# Fitting a nanobody to a Trm112 family protein

How does a binder cover a greasy surface without stranding the polar groups around it? This site, on a Trm112 family protein from a Verrucomicrobiota bacterium, combines a leucine-rich helix with loops that carry acidic side chains and backbone groups able to hydrogen bond. All structures and binding changes here are a computer model's predictions rather than observations.

The target sequence is: MEETLLELLCAPLSHAALRMASSTELRQINSRIQQRLIRNRDGSILDIELDGSLLCESEKTCYPIRDGLPVLVPGEAFDWPLTS

The starting nanobody is: QVQLVESGGGLVQAGGSLRLSCAASGITLRYSVNGWYRQAPGKERELVAGILIGSPDTYYADSVKGRFTISRDNAKNTVYLQMNSLKPEDTAVYYCAALRFYRGMTFYWGQGTQVTVSS

Numbering runs sequentially along each chain, without an antibody scheme, and "position" always refers to the binder. Each variant is made from the running best and compared with it.

## The start of the target's helix

Binder F107, in CDR3, rests against target E2 and L5. After F to E at position 107, does the binder bind more or less avidly? More avidly, the model predicts. The glutamate touches target T4 and L5 and hydrogen bonds to T4 and the L5 backbone, while framework Y37 and L47 pick up target E3. A carboxylate probably suits the start of a helix, where backbone NH groups lack partners. This variant becomes the running best.

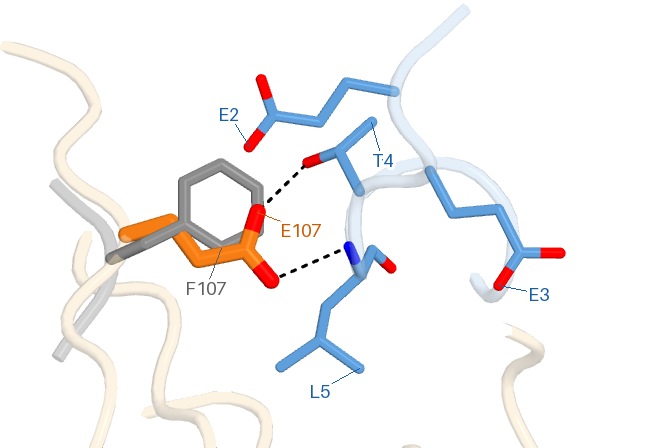
F to E at position 107 beside target E2, E3, T4 and L5, with the old side chain gray, the new one orange and target residues blue. Only one of the repeated predictions is pictured each time, with dashes for its possible hydrogen bonds; the text counts only contacts that most of the models share.

## CDR3 and the hydrophobic patch

Binder F101 spans target L6, L9, M20, I65, G68 and P70. Is F to L at position 101 a swap I'd regret ordering? Probably, since predicted binding gets worse. Leucine keeps only target P70, although binder Y102 gains target D67. In this setting, the smaller side chain seems to leave too much of the patch uncovered.

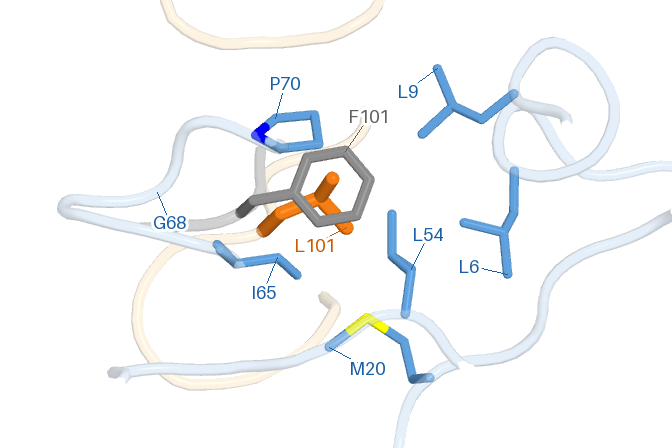
F to L at position 101, with target L6, L9, M20, I65 and P70.

Binder Y59 touches target L8, binder L99 meets target L5 and L6, and binder Y102 lies on target G68. With Y to I at position 59, L to N at 99 and Y to R at 102, would the binder hold on more firmly? No, far less firmly in the prediction. The model cannot place it reliably. A polar amide against two leucines is a plausible cause, but the swaps are not separated.

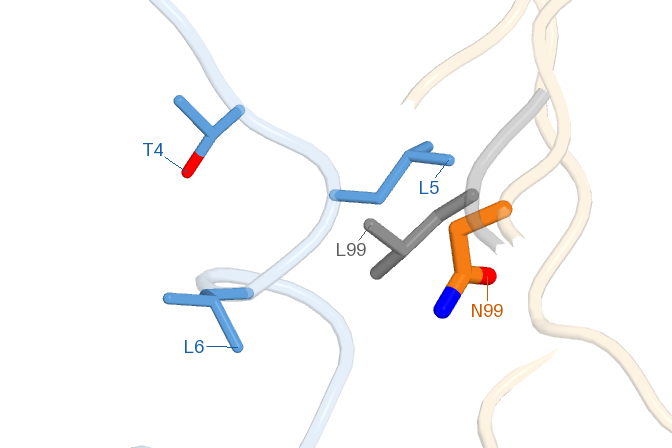
L to N at position 99, with target T4, L5 and L6.

With F to H at position 101, replacing the ring that spans the patch from target L6 to P70, does the binder become less sticky? Yes, much less sticky by the model's estimate, and no dependable arrangement emerges. Histidine is aromatic but smaller and more polar, which probably suits this greasy surface poorly.

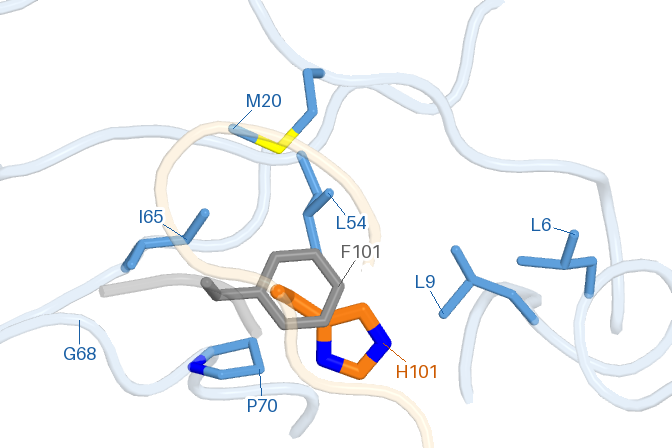
F to H at position 101, with target L6, L9, M20, I65 and P70.

If Y to F were made at position 102, which lies on target G68, would binding suffer? No, it is predicted to hold about steady. Phenylalanine keeps the same contact, suggesting that the hydroxyl adds little here. The running best retains tyrosine.

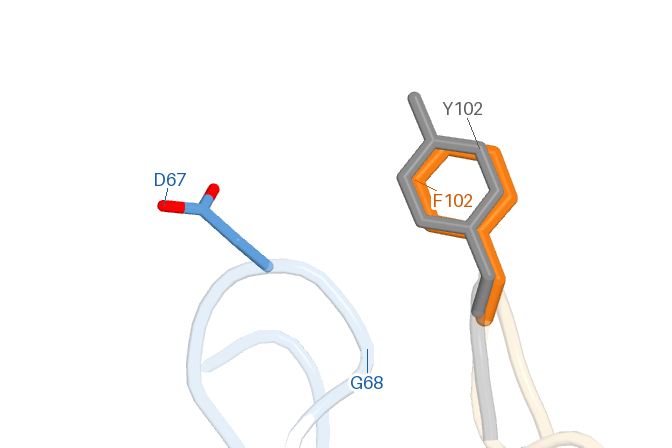
Y to F at position 102, with target D67 and G68.

## The surrounding loops and the helix face

Binder Y31, in CDR1, leans on target L69, while binder L99 covers target L5 and L6 and binder F101 covers the patch. After Y to R at position 31, L to Y at 99 and F to I at 101, is binding more or less avid? Far less avid, the calculation suggests, and it yields no trustworthy complex. Reshaping two neighboring hydrophobic contacts together may spoil the fit, though no single swap can be blamed.

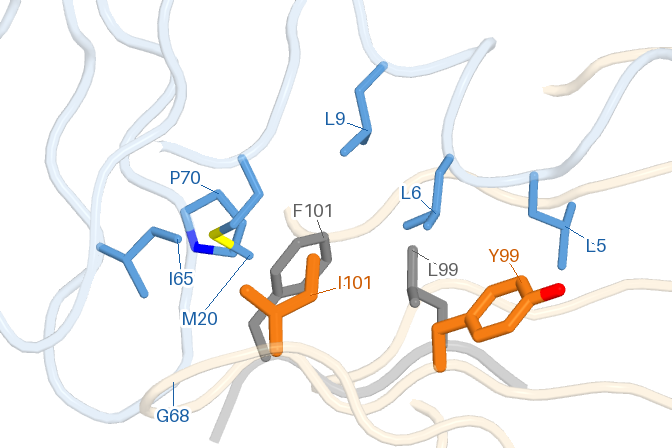
F to I at position 101 and L to Y at 99, with target L5, L6, L9, M20 and P70.

Binder Y31 and Y102 touch target L69 and G68 respectively, and binder A97 grazes target L5. Would I regret ordering Y to F at position 31, A to I at 97 and Y to N at 102? Very likely, as computed binding falls sharply. I97 settles against target L5, but F31 only brushes target G68 and L69, and N102 finds no lasting partner. Binder R103 gains a backbone hydrogen bond with target D51, while binder M105 loses target L6. The gains apparently cannot offset the looser packing.

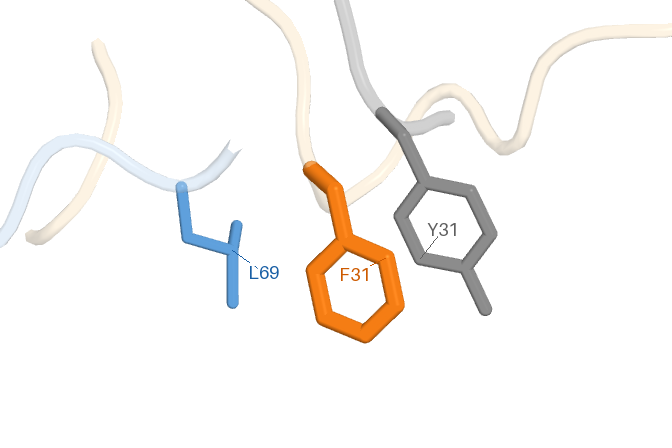
Y to F at position 31, with target L69.

Binder Y59 touches target L8, binder F101 covers the patch, and binder E107 hydrogen bonds to target T4 and L5. Would Y to I at position 59, F to Y at 101 and E to D at 107 give a firmer hold? No, the predicted hold is far weaker, and the binder's placement is uncertain. Aspartate may be too short for those bonds, or the new hydroxyl at 101 may sit badly among nonpolar groups.

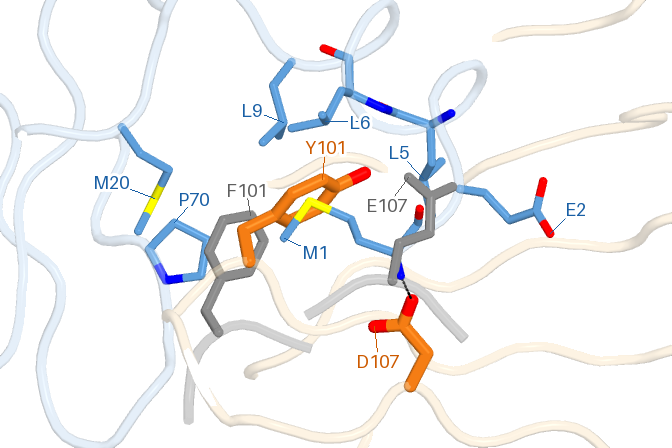
F to Y at position 101 and E to D at 107, with target E2, L5, L6, L9, M20 and P70.

Binder L52 meets target L8, binder Y102 meets target G68, and binder E107 bonds to the start of the helix. With L to Q at position 52, Y to L at 102 and E to W at 107, is the binder less sticky? Yes, it is expected to be far less sticky. The model settles on no convincing complex. Both a hydrophobic contact residue and the carboxylate are replaced, and either change could matter.

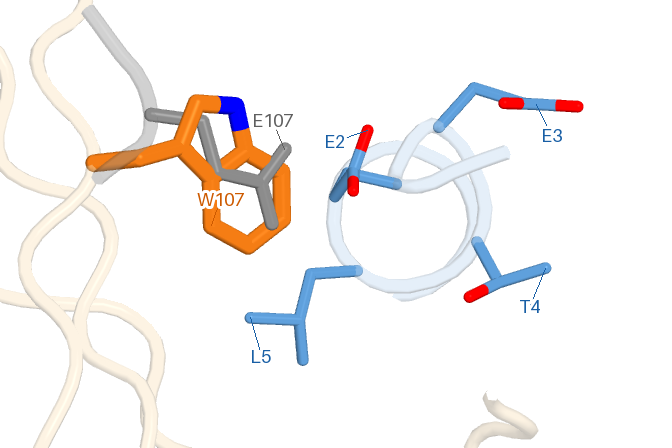
E to W at position 107, with target E2, E3, T4 and L5.

Binder A97 and A98 just reach target L5, and binder F101 lies across the patch. Would binding suffer with A to L at position 97, A to P at 98 and F to Y at 101? Yes, severely in the model, which offers no reliable geometry. Proline removes a backbone NH and restricts the chain, so it might distort the base of CDR3, but its effect is not isolated.

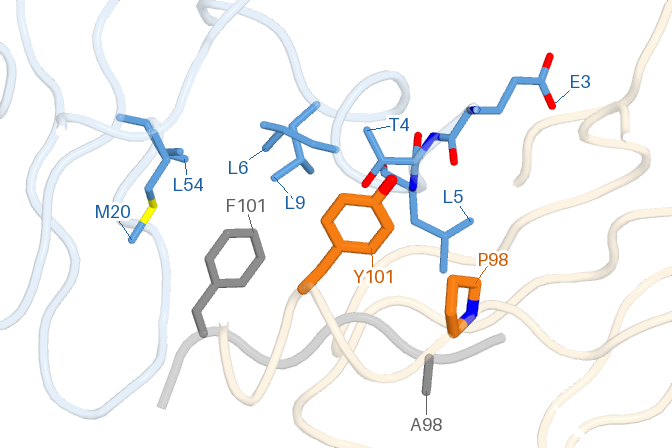
F to Y at position 101 and A to P at 98, laid onto the earlier design's pose, with target L5, L6, L9 and M20.

Binder L99 sits on target L5 and L6, binder Y102 sits on target G68, and binder G104 skims target M20. After L to N at position 99, Y to L at 102 and G to D at 104, does the binder bind more or less avidly? Much less avidly, it is predicted, with no clear way of docking. Both variants containing N99 fare badly, consistent with the helix preferring a nonpolar neighbor, although each carries other swaps.

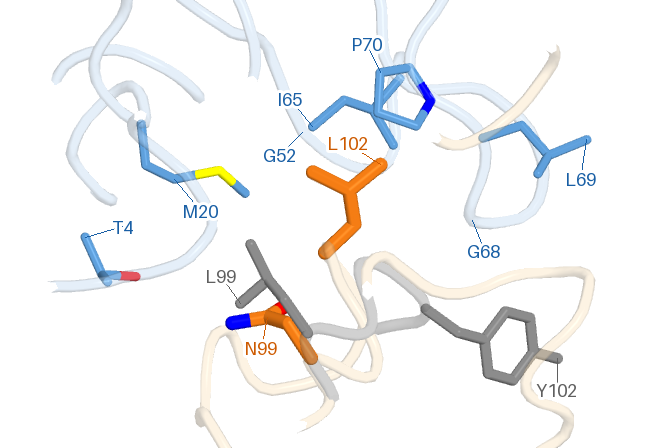
Y to L at position 102 and L to N at 99, laid onto the earlier design's pose, with target T4, M20, G68 and P70.

## Beside target L6 and M20

Binder P56 has no regular target contact, binder M105 touches target L6 and M20, and binder E107 bonds to target T4 and L5. Are P to D at position 56, M to A at 105 and E to Y at 107 an order I'd regret? Probably, because modelled binding worsens. D56 stays out of contact and A105 keeps only target M20. Y107 hydrogen bonds to the backbone of target L5 and L6 but loses T4. The lost contacts may contribute, though the cost cannot be assigned to one swap.

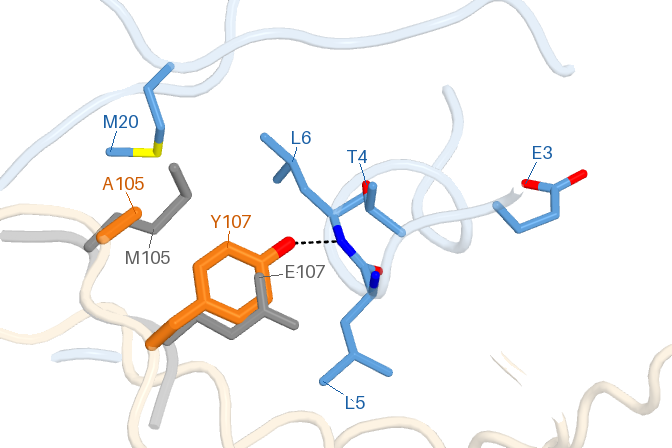
E to Y at position 107 and M to A at 105, with target T4, L5, L6 and M20.

Had M to F at position 105 been the only swap, replacing the chain that touches target L6 and M20, would the grip be firmer? No, far weaker according to the model. Phenylalanine retains only target M20, and binder Y37 and L47 lose interactions with target E3. A rigid ring may fit poorly where methionine can bend.

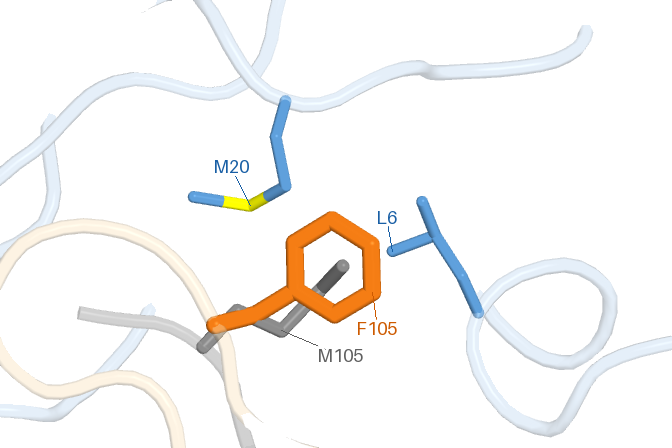
M to F at position 105, with target L6 and M20.

With M to W at position 105, again replacing the contact with target L6 and M20, does the binder become less sticky? Yes, predicted stickiness drops greatly. Tryptophan reaches both residues, but binder F101 loses target L6 and the framework contacts shift around target E3 and T4. Both aromatic swaps here suggest that extra bulk disturbs the neighboring fit.

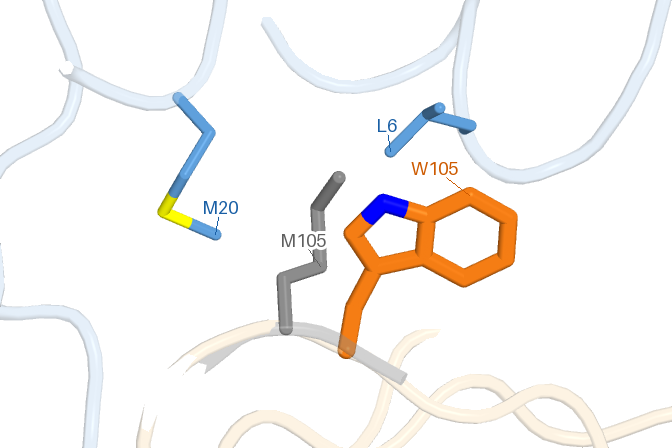
M to W at position 105, with target L6 and M20.

## The target loop from D67 to P70

Binder Y31 leans on target L69, binder I53 meets target P70, and binder G104 skims target M20. Would binding suffer with Y to K at position 31, I to P at 53 and G to R at 104? No, it is predicted to improve. K31 forms a salt bridge with target D67, hydrogen bonds to its backbone and lies along G68 and L69. P53 touches target L9 and P70, while R104 still only grazes target M20. Charge pairing and snugger packing are plausible reasons, though credit belongs to the set. All three swaps enter the running best.

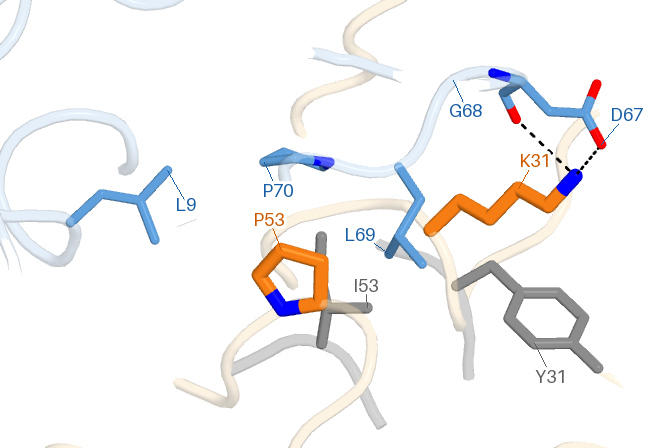
Y to K at position 31 and I to P at 53, with target L9, D67, G68, L69 and P70.

Binder F101 now covers target L6, L9, L54, I65 and P70. After F to I at position 101, is binding more or less avid? Less avid, the model indicates. Isoleucine keeps only target L9 and P70. Binder R103 loses a backbone hydrogen bond with target D51, and binder E44 comes near the like-charged target E2. Reduced coverage and these shifts probably share the cost.

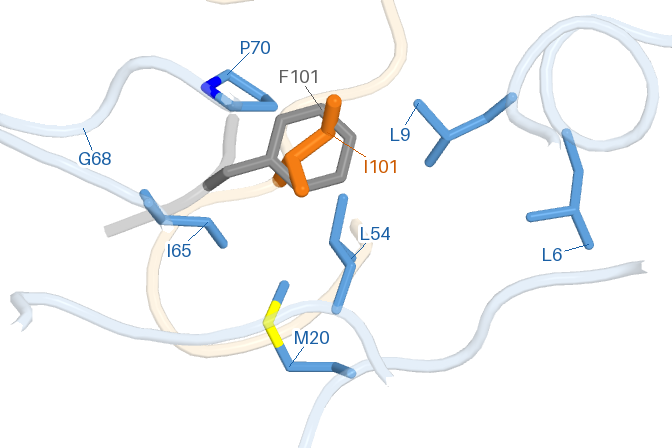
F to I at position 101, with target L6, L9, L54, I65 and P70.

Binder N34 grazes target L5, binder Y102 now rests on target D51, and binder M105 touches target L6 and M20. Would I regret ordering N to W at position 34, Y to R at 102 and M to T at 105? Very likely, for predicted binding is far worse. W34 still only brushes target L5, and T105 keeps just target M20. R102 hovers by target D51 and D67 without forming a salt bridge, so it may give up the ring's packing for little return.

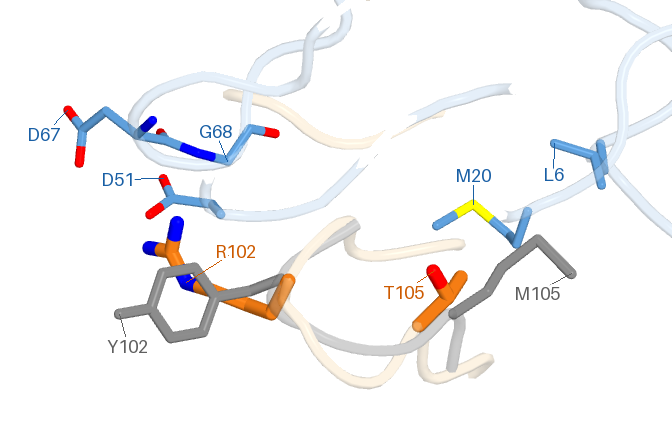
Y to R at position 102 and M to T at 105, with target L6, M20, D51, D67 and G68.

Binder P53 fits against target L9 and P70. Would P to N at position 53 give a firmer hold? No, the computed hold is much weaker. Asparagine touches target L69 instead, and binder K31 loses target G68, L69 and its hydrogen bond to the D67 backbone. A nonpolar residue here seems to suit the surface and help seat the lysine.

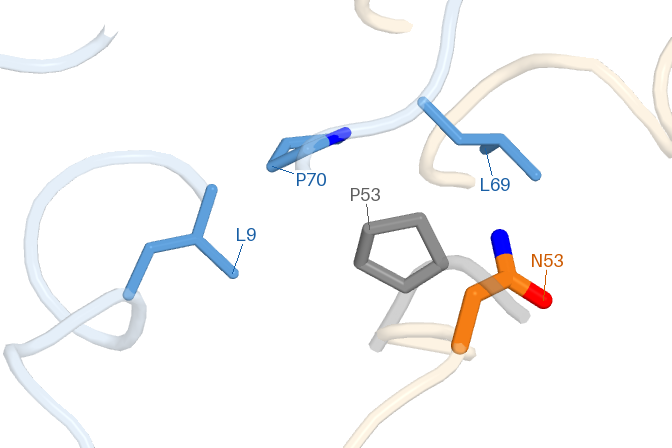
P to N at position 53, with target L9, L69 and P70.

Binder P56 makes no lasting target contact, binder F101 covers the patch, and binder M105 touches target L6 and M20. With P to V at position 56, F to L at 101 and M to A at 105, does the binder become less sticky? No, it is predicted to become stickier. V56 stays out of contact, L101 keeps only target P70, and A105 only target M20. Binder Y37 regains a hydrogen bond to the target L5 backbone, and binder L52 meets target L8. These contacts do not readily explain the gain. Leucine at 101 fared worse alone in an earlier design, so its effect may depend on its neighbors. This variant becomes the running best.

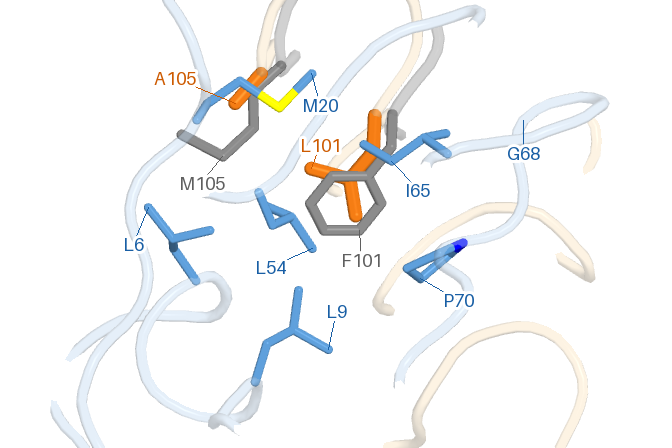
F to L at position 101 and M to A at 105, with target L6, L9, M20, I65 and P70.

## The whole interface

That last variant is the best overall, predicted to bind far better than the start and with a confidently modelled interface. It carries K31, P53, V56, L101, R104, A105 and E107.

Its sequence is: QVQLVESGGGLVQAGGSLRLSCAASGITLRKSVNGWYRQAPGKERELVAGILPGSVDTYYADSVKGRFTISRDNAKNTVYLQMNSLKPEDTAVYYCAALRLYRRATEYWGQGTQVTVSS

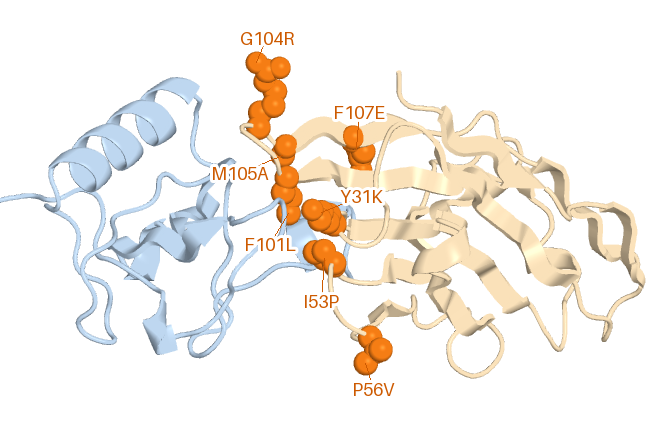
The final complex, with the target pale blue, the binder pale orange and side chains that differ from the start as orange spheres.

The predictions favor hydrophobic cover for target L5, L6, L8 and L9, supplied by binder V33, Y37, L47, L52, Y59 and L99. Around it, binder Y37 and Y59 hydrogen bond to the target backbone, binder K31 pairs with target D67, and binder Y102 and R103 engage target D51. Glutamate at position 107 is favored over the starting phenylalanine, although it is not among the final design's main contacts.

Near target P70, the predictions favor nonpolar side chains at positions 53 and 101. At 101, phenylalanine beats every replacement tried alone, while leucine comes out ahead only alongside V56 and A105. Position 102 accepts either tyrosine or phenylalanine. The predictions argue against asparagine at 53, histidine at 101, bulky aromatics at 105 and, less certainly, replacing the leucine at 99.